# Recognition of an ABM domain by an antibody Fv

The target is an ABM domain-containing protein: MILEVAVLDVIAGRTPQFEINFNMAKKLISSIEGFADLQLQRCLEQPNRYILLVNWDTLESHTTGFRQSAVYQEWKKLLHEFYNPFPVVQHYELINEA

The starting binder is an antibody Fv: VH: EVQLVESGGGLVQPGGSLRLSCSASGFTFRRRAMHWVRQVPGKGLVWISFTSAQDFADAYADSVRGRFIISRDNAKNTLYLEMNNLRGEDTAVYYCARSATHSSDWGQGTLVTVSS VL: DIQLTQSPDSLAVSLGERATINCKSSQSLSNSNKKYLLLNWYQQRPGQPPRLLIHWNSKRASGVPDRFSGSGFGTDFTLTITSLQAEDVAIYYCQQYNFAKYTFGQGTKLEIK

Predicted complex (target, then binder):
């Protein structure tokens, strides 16, 4: 499992519509081979900030399978208008858990 | 070793119902999308339905929408297909399939025959 | 929905020769970056369930010999089998998915001439 992490800064005043659109977008990503689960969490200190956490089979499941798919184009149409700035996306491997 | 075992197929009359099961082992079931695909003997593969990992999204082929219900029990590692209002054109071998990056695993199939 | 049409419907090829199977989609499967990740190829030998050969247009699945290759762009996709062997007798299907809806081609039967 590889964890995708993205901090999402949503344009002020757009968070209700962002959350509505995210509910549609999560169904898109769920159709991609290698998708395992996701969480969208809202920052309590900065109400326009979210963290997106996605577990994938492999790094390539995300970077090739999803990011280079037609499904990703529809994901962008639903979500990218809300971001300012665009997120930096990073990937993590599990080292320890309790 | 990944294993998928379908059961519940059989002979049923038109308008009847059946429930197919697929028992899964050898992988973390709840973290995989699962599919049903059917094949009429002597004909090609037809995708039927998909349920997401964790169980938050489903999709259906138009030919079965409203008659078939996909579900999963992640505690029992079991995939289901409830088939209602069966018709002759639903006669087929039904496969349970797991999709993963770089691989795909299929069961051996279970035969459903819809005949008067 | 996207429809996939394979050609030919059946094909007979001599051992050791090259087989070519085509798949045409009703809509482009290429994005603006010319990546093609929604097309797979399956093999189904007589009496067996299907198995994945090629995914993402051109990537061989685990355990698939190098003699199988996939290529294509836009609406036109090709499975190529070089050095045909007896165990390659099967029906071959192309397959795509969009928004969690999957479509198979009608299949191409490959036989030894």
């Amino acid at each position: 499992m590889i964890l995708e992490v993205a901090v999402l800064d949503v344009i002020a005043g757009r968070t209700p519509q962002f959350e509505i659109n995210f509910n549609m977008a999560k169904k898109l990503i769920s159709s991609i081979e290698g998708f395992a689960d996701l969480q969208l969490q809202r920052c309590l200190e900065q109400p326009n900030r979210y963290i997106l956490l996605v577990n994938w089979d492999t790094l390539e499941s995300h970077t090739t399978g999803f990011r280079q798919s037609a499904v990703y184009q529809e994901w962008k149409k639903l979500l990218h208008e809300f971001y300012n700035p665009f997120p930096v996306v990073q990937h993590y491997e599990l080292i320890n858990e309790a | 070793e990944v294993q998928l075992v379908e059961s519940g197929g059989g002979l049923v009359q038109p308008g009847g119902s059946l429930r197919l099961s697929c028992s899964a082992s050898g992988f973390t079931f709840r973290r995989r999308a699962m599919h049903w695909v059917r094949q009429v003997p002597g004909k090609g593969l037809v995708w039927i339905s998909f349920t997401s990992a964790q169980d938050f999204a489903d999709a259906y082929a138009d030919s079965v929408r409203g008659r078939f219900i996909i579900s999963r029990d992640n505690a029992k590692n079991t995939l289901y297909l409830e088939m209602n209002n069966l018709r002759g054109e639903d006669t087929a071998v039904y496969y349970c399939a797991r999709s993963a990056t770089h691989s795909s695993d299929w069961g051996q199939g279970t035969l459903v025959t819809v005949s008067s | 929905d996207i429809q996939l049409t394979q050609s030919p419907d059946s094909l007979a090829v001599s051992l050791g020769e090259r087989a070519t199977i085509n798949c045409k989609s009703s809509q482009s499967l290429s994005n603006s970056n010319k990546k093609y990740l929604l097309l797979n190829w399956y093999q189904q030998r007589p009496g067996q369930p299907p198995r994945l050969l090629i995914h993402w247009n051109s990537k061989r699945a685990s355990g698939v010999p190098d003699r199988f290759s996939g290529s294509g762009f836009g609406t036109d996709f090709t499975l190529t089998i070089t050095s045909l062997q007896a165990e390659d007798v099967a029906i071959y299907y192309c397959q795509q998915y969009n928004f969690a809806k999957y479509t198979f081609g009608q299949g191409t039967k490959l036989e030894i001439k």

In the starting complex, the heavy domain (VH) lies against target residues Lys26 to Asp37 and reaches Asp57, Glu60 and Ser61. The light domain (VL) mainly covers the stretch from Glu60 to Glu74. All structures here are computed, and every effect on binding is a prediction drawn from them, not a measurement.

Binder residues carry the prefix VH or VL, and unprefixed residues belong to the target. Numbering is sequential along each chain. Each candidate is built from the incumbent, the best design so far, and compared with it.

## 1. VH S52T

The predicted effect of VH S52T on binding is unfavorable. VH Ser52, in CDR-H2, only grazes Ser30 on a target helix, whereas threonine packs against it. Threonine keeps the hydroxyl but adds a methyl branch, which may be awkward in a confined space. The starting design remains the incumbent.

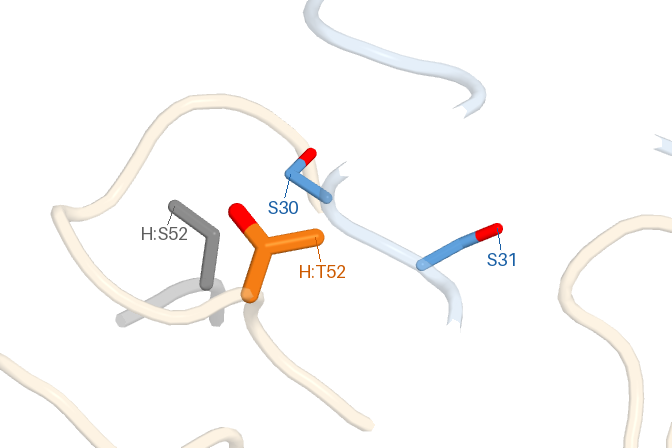
VH S52T beside Ser30 and Ser31, with the old side chain gray, the new one orange and target residues blue. Here and below, any dashes link polar atoms that lie close in one sampled model; the discussion ignores those that don't recur across predictions.

## 2. VH F56L

With VH F56L, the modeled hold on the target tightens. Leucine at this CDR-H2 position packs against Lys26, Ser30 and Phe35, just as phenylalanine does, and VH Ser52 now settles against Ser30. The smaller, more flexible hydrophobic side chain may let the loop seat more closely. This candidate becomes the incumbent.

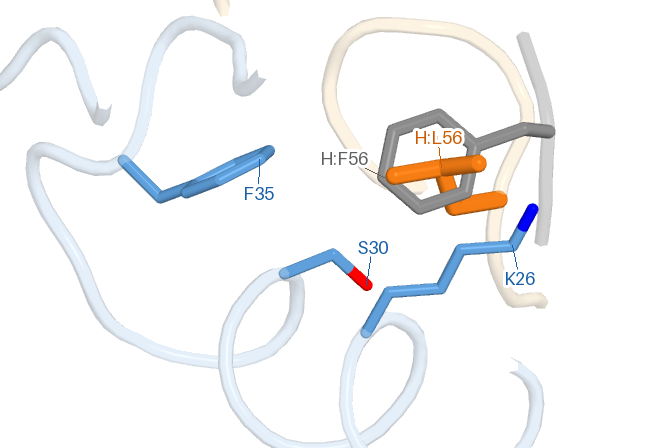
VH F56L with Lys26, Ser30 and Phe35.

## 3. VH S52R

Put simply, VH S52R is expected to make the binder stick far less tightly. Serine packs against Ser30, but with arginine no reliable binding arrangement emerges, so its contacts cannot be described. A long, charged side chain plausibly finds no room here. The change is dropped.

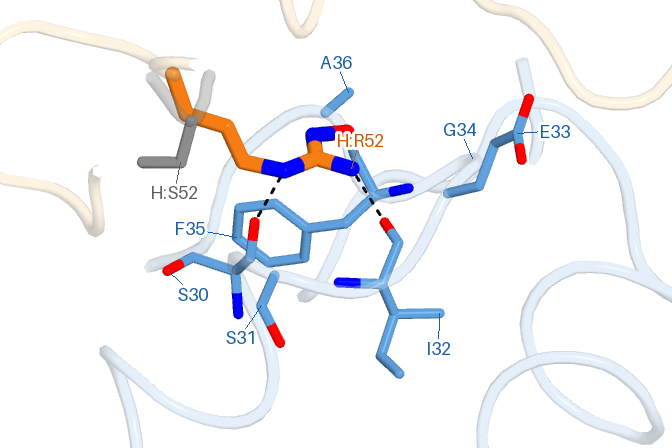
VH S52R with the target segment from Ser30 to Ala36.

## 4. VL N33E

Modeling suggests that with VL N33E the binder retains about the same affinity. The CDR-L1 asparagine only brushes Gln68, and glutamate finds no lasting partner. Hydrogen bonds from VH His102 to Glu60 and from VL Asn31 to the Gln68 backbone disappear, apparently at little cost. The incumbent stands.

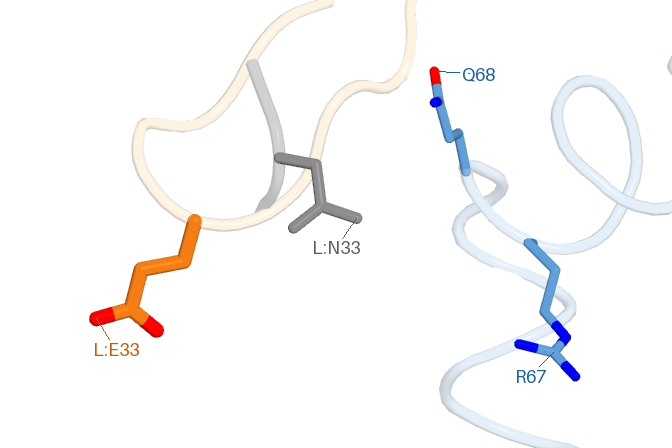
VL N33E near Arg67 and Gln68.

## 5. VH A33K

The VH A33K variant is predicted to bind better. Alanine at this CDR-H1 position makes no stable contact. Lysine packs against Ser31 and Glu33, donates a hydrogen bond to the Ser31 backbone and forms a salt bridge with Glu33. VH His35 also gains a hydrogen bond to Glu33.

The bonds from VH His102 to Glu60 and VL Asn31 to Gln68 are lost, as is a salt bridge from VL Lys59 to Glu60. Pairing an amine with both a carboxylate and a backbone carbonyl seems to outweigh these losses. This candidate is the new incumbent.

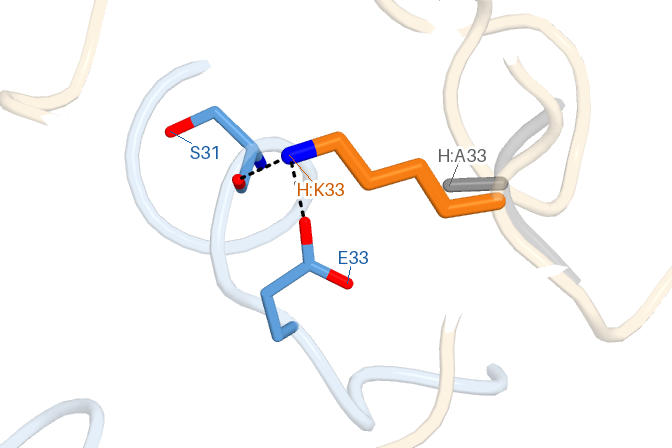
VH A33K with Ser31 and Glu33.

## 6. VH K33L/L56F/H102D

The computed effect of VH K33L/L56F/H102D on binding is unfavorable. VH Leu33 still packs on Ser31 but cannot supply lysine's hydrogen bond or salt bridge. VH Phe56 adds contact with Lys26, while VH Asp102, in CDR-H3, gives up histidine's packing on Thr58. VH His35 releases Glu33 and VH Ser52 leaves Ser30, although VL Tyr102 gains a hydrogen bond to the Ser31 backbone.

The result fits the earlier preferences for VH Lys33 and VH Leu56, but the cost cannot be divided among the changes. None is kept.

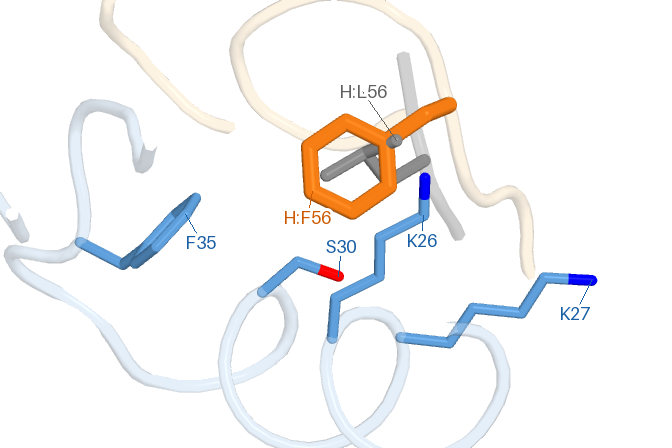
VH L56F with Lys26, Lys27, Ser30 and Phe35.

## 7. VL N31L

With VL N31L, the predicted hold is essentially unchanged. The CDR-L1 asparagine has no persistent contact in the incumbent, whereas leucine packs against Gln68, Ser69 and Ala70. This rather polar patch may offer little reward for a hydrophobic side chain. The incumbent stands.

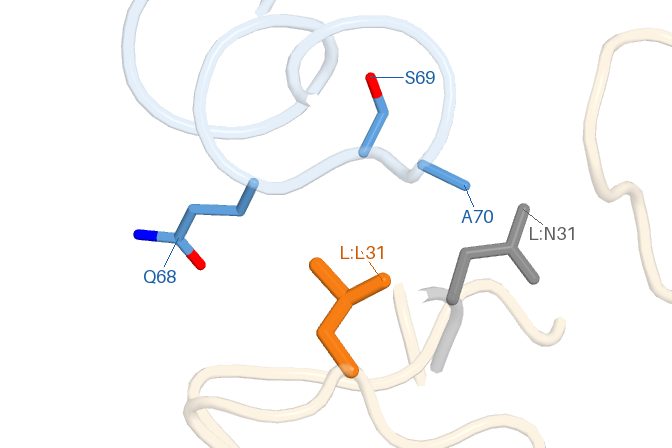
VL N31L with Gln68, Ser69 and Ala70, the old binder superimposed on the new pose.

## 8. VH R32K/S99N/T101I

In short, VH R32K/S99N/T101I is expected to leave the binder sticking much as before. VH Lys32 preserves arginine's salt bridge with Asp57. In CDR-H3, VH Asn99 only skims Glu33, as serine does. VH Ile101 lacks the hydroxyl with which threonine bonds to Asp57 and Ser61, and merely grazes Thr58 and Ser61. Those bonds may be dispensable, though the other changes could mask a loss. The set is not adopted.

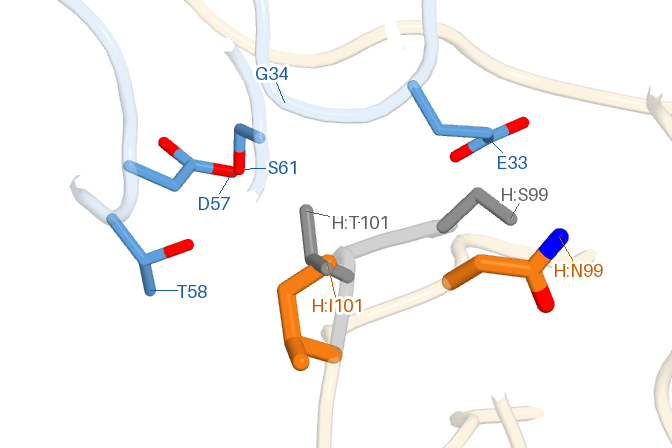
VH T101I and VH S99N with Glu33, Asp57, Thr58 and Ser61.

## 9. VH S99T

Modeling indicates that the binder keeps roughly its affinity upon VH S99T. Threonine turns serine's glancing contact with Glu33 into a hydrogen bond. However, VH His35 loses its own bond to Glu33, and VH Lys33 stops packing against it. The carboxylate appears simply to exchange partners, and the incumbent is retained.

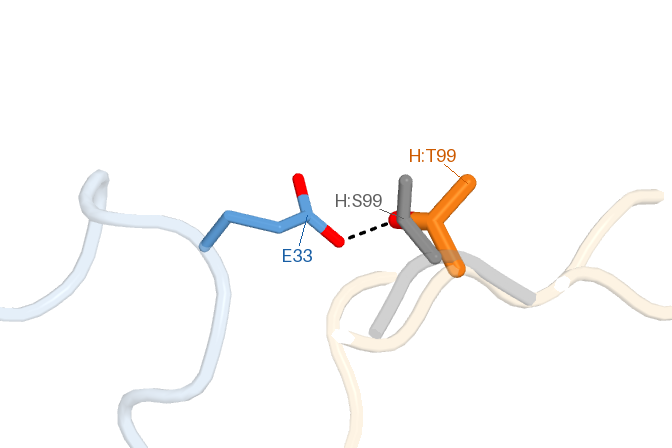
VH S99T with Glu33.

## 10. VH S99R with VL K34G/Y102D

The variant combining VH S99R with VL K34G/Y102D is predicted to bind better. Where serine scarcely reaches Glu33, VH Arg99 packs against it and forms a salt bridge. VL Gly34, in CDR-L1, has only the faint contact with Gln68 that lysine has. In CDR-L3, VL Asp102 replaces tyrosine's hydrogen bond to Glu33 with a nearby negative charge, normally a repulsive arrangement.

The salt bridge is a chemically plausible source of the gain, but no candidate isolates it. All three changes pass into the new incumbent.

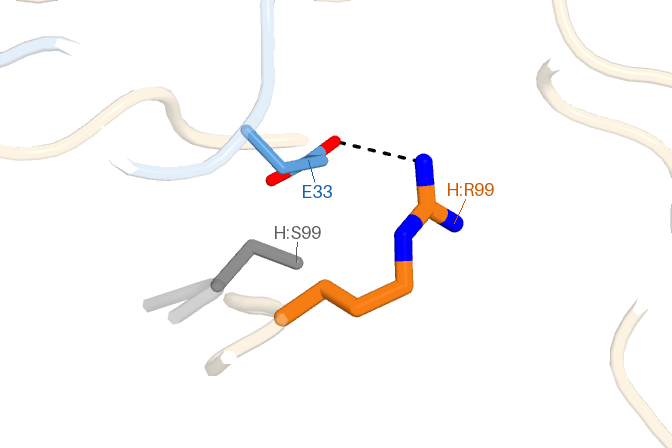
VH S99R with Glu33.

## 11. VL A100L

The predicted effect of VL A100L on binding is negligible. Alanine at this CDR-L3 position lightly touches Val71. Leucine also reaches Ser31 but packs firmly against neither, so it probably buries little extra surface. The change is set aside.

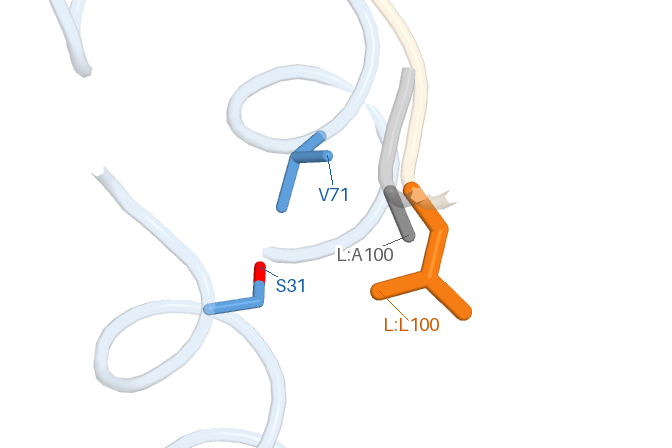
VL A100L with Ser31 and Val71.

## 12. VH S52V

With VH S52V, the modeled hold loosens sharply. Valine extends serine's packing on Ser30 to Ser31, while VL Trp56 gains contact with Gly65 and VL Tyr97 with Glu33. Packing is lost between VH Arg31 and Met1, VH Lys33 and Glu33, and VH Ala53 and Ala36.

Threonine, arginine and valine are all larger than serine and all fare worse, which suggests that bulk here disturbs the surrounding fit. The incumbent keeps its serine.

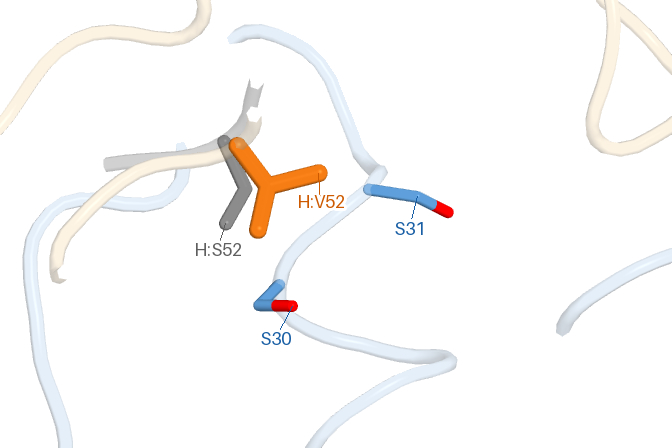
VH S52V with Ser30 and Ser31.

## 13. VH R31G/R32P with VL L38M

Put plainly, VH R31G/R32P with VL L38M is expected to make the binder stick much less tightly. VH Gly31 forfeits arginine's packing on Met1 and Ala36 and its salt bridge with Asp37. VH Pro32 loses the salt bridge with Asp57. VL Met38, in CDR-L1, keeps leucine's contact with Ser69 but not with Gly65.

The binder shifts on the target. VH Ala53 leaves Ala36 to pack and form a backbone hydrogen bond with Ser30, and VH Leu56 reaches Lys26. VH Lys33 no longer packs on Glu33, nor VH Phe50 on Ser31. Besides removing charges, adjacent glycine and proline may reshape CDR-H1, but no single change can be blamed. The incumbent stands.

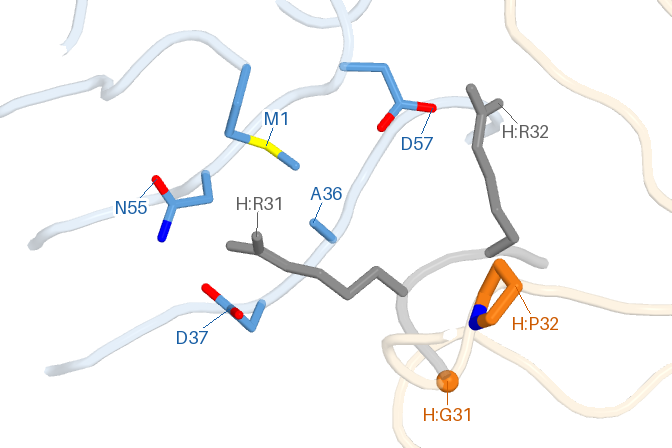
VH R31G/R32P with Met1, Ala36, Asp37, Asn55 and Asp57.

## 14. VL N33G

Modeling suggests that affinity is about the same after VL N33G. Glycine gives up asparagine's faint contact with Gln68. Since glutamate is also tolerated, this position probably contributes little to recognition. The change is not carried forward.

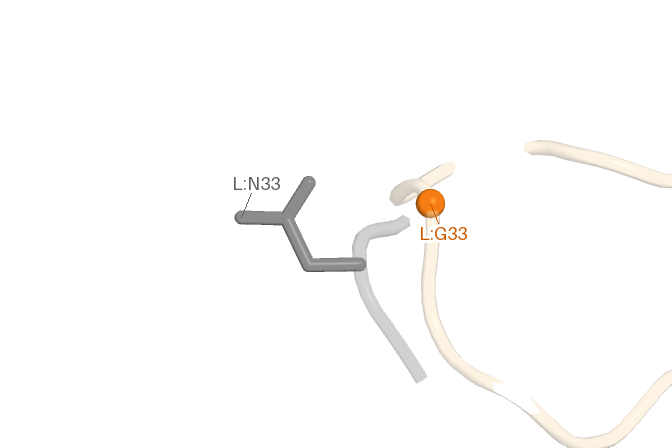
VL N33G, with no target residue close enough to be drawn.

## 15. VH R31S

The VH R31S variant is predicted to bind about as well as the incumbent. Serine keeps the packing on Ala36 but loses Met1 and the salt bridge with Asp37. That bridge therefore seems dispensable, and its loss alone is unlikely to explain candidate 13. The incumbent is retained.

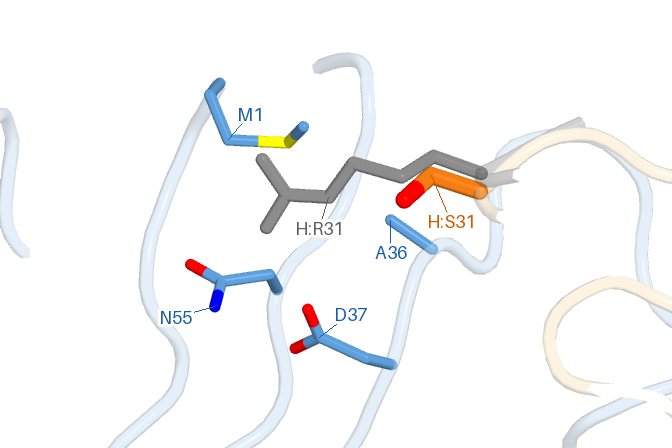
VH R31S with Met1, Ala36, Asp37 and Asn55.

## What the target asks of a binder

The best design is candidate 10, carrying VH A33K/F56L/S99R and VL K34G/Y102D. It is predicted to bind far better than the start, with a confidently modeled interface.

Its sequence is: VH: EVQLVESGGGLVQPGGSLRLSCSASGFTFRRRKMHWVRQVPGKGLVWISFTSAQDLADAYADSVRGRFIISRDNAKNTLYLEMNNLRGEDTAVYYCARRATHSSDWGQGTLVTVSS VL: DIQLTQSPDSLAVSLGERATINCKSSQSLSNSNGKYLLLNWYQQRPGQPPRLLIHWNSKRASGVPDRFSGSGFGTDFTLTITSLQAEDVAIYYCQQYNFAKDTFGQGTKLEIK

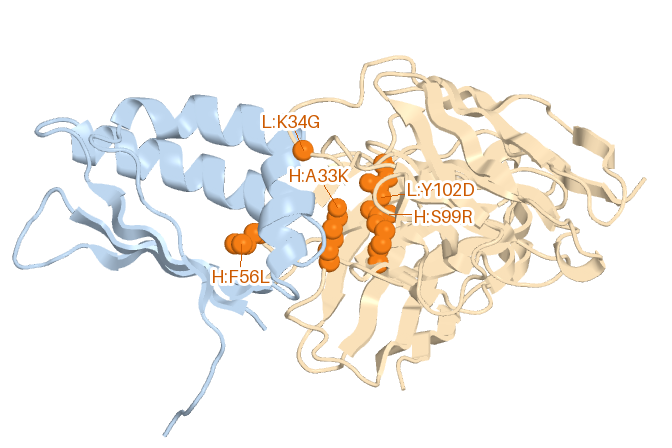
The whole final complex, with the target pale blue, the binder pale orange and side chains that differ from the start as orange spheres.

The predictions favor positive charge and hydrogen-bond donors around Glu33. Lysine at VH 33, which also engages the Ser31 backbone, has the clearest support. VH His35 and VH Arg99 complete the cluster, although the arginine is tested only alongside other changes. Against Ser30 and Phe35, the models prefer leucine to phenylalanine at VH 56, together with a small serine at VH 52. Either arginine or lysine at VH 32 can pair with Asp57.

VL Tyr36, VL Leu38, VL Trp56 and VL Phe99 pack along the surface from Glu60 to Ala70, yet the changes tried nearby at VL 31, VL 33 and VL 100 bring no predicted gain. The models argue against enlarging VH 52, and against the combinations that strip the charge from VH 33 or put glycine and proline at VH 31 and VH 32. Throughout, they favor contacts that complement the target without disturbing the neighboring fit.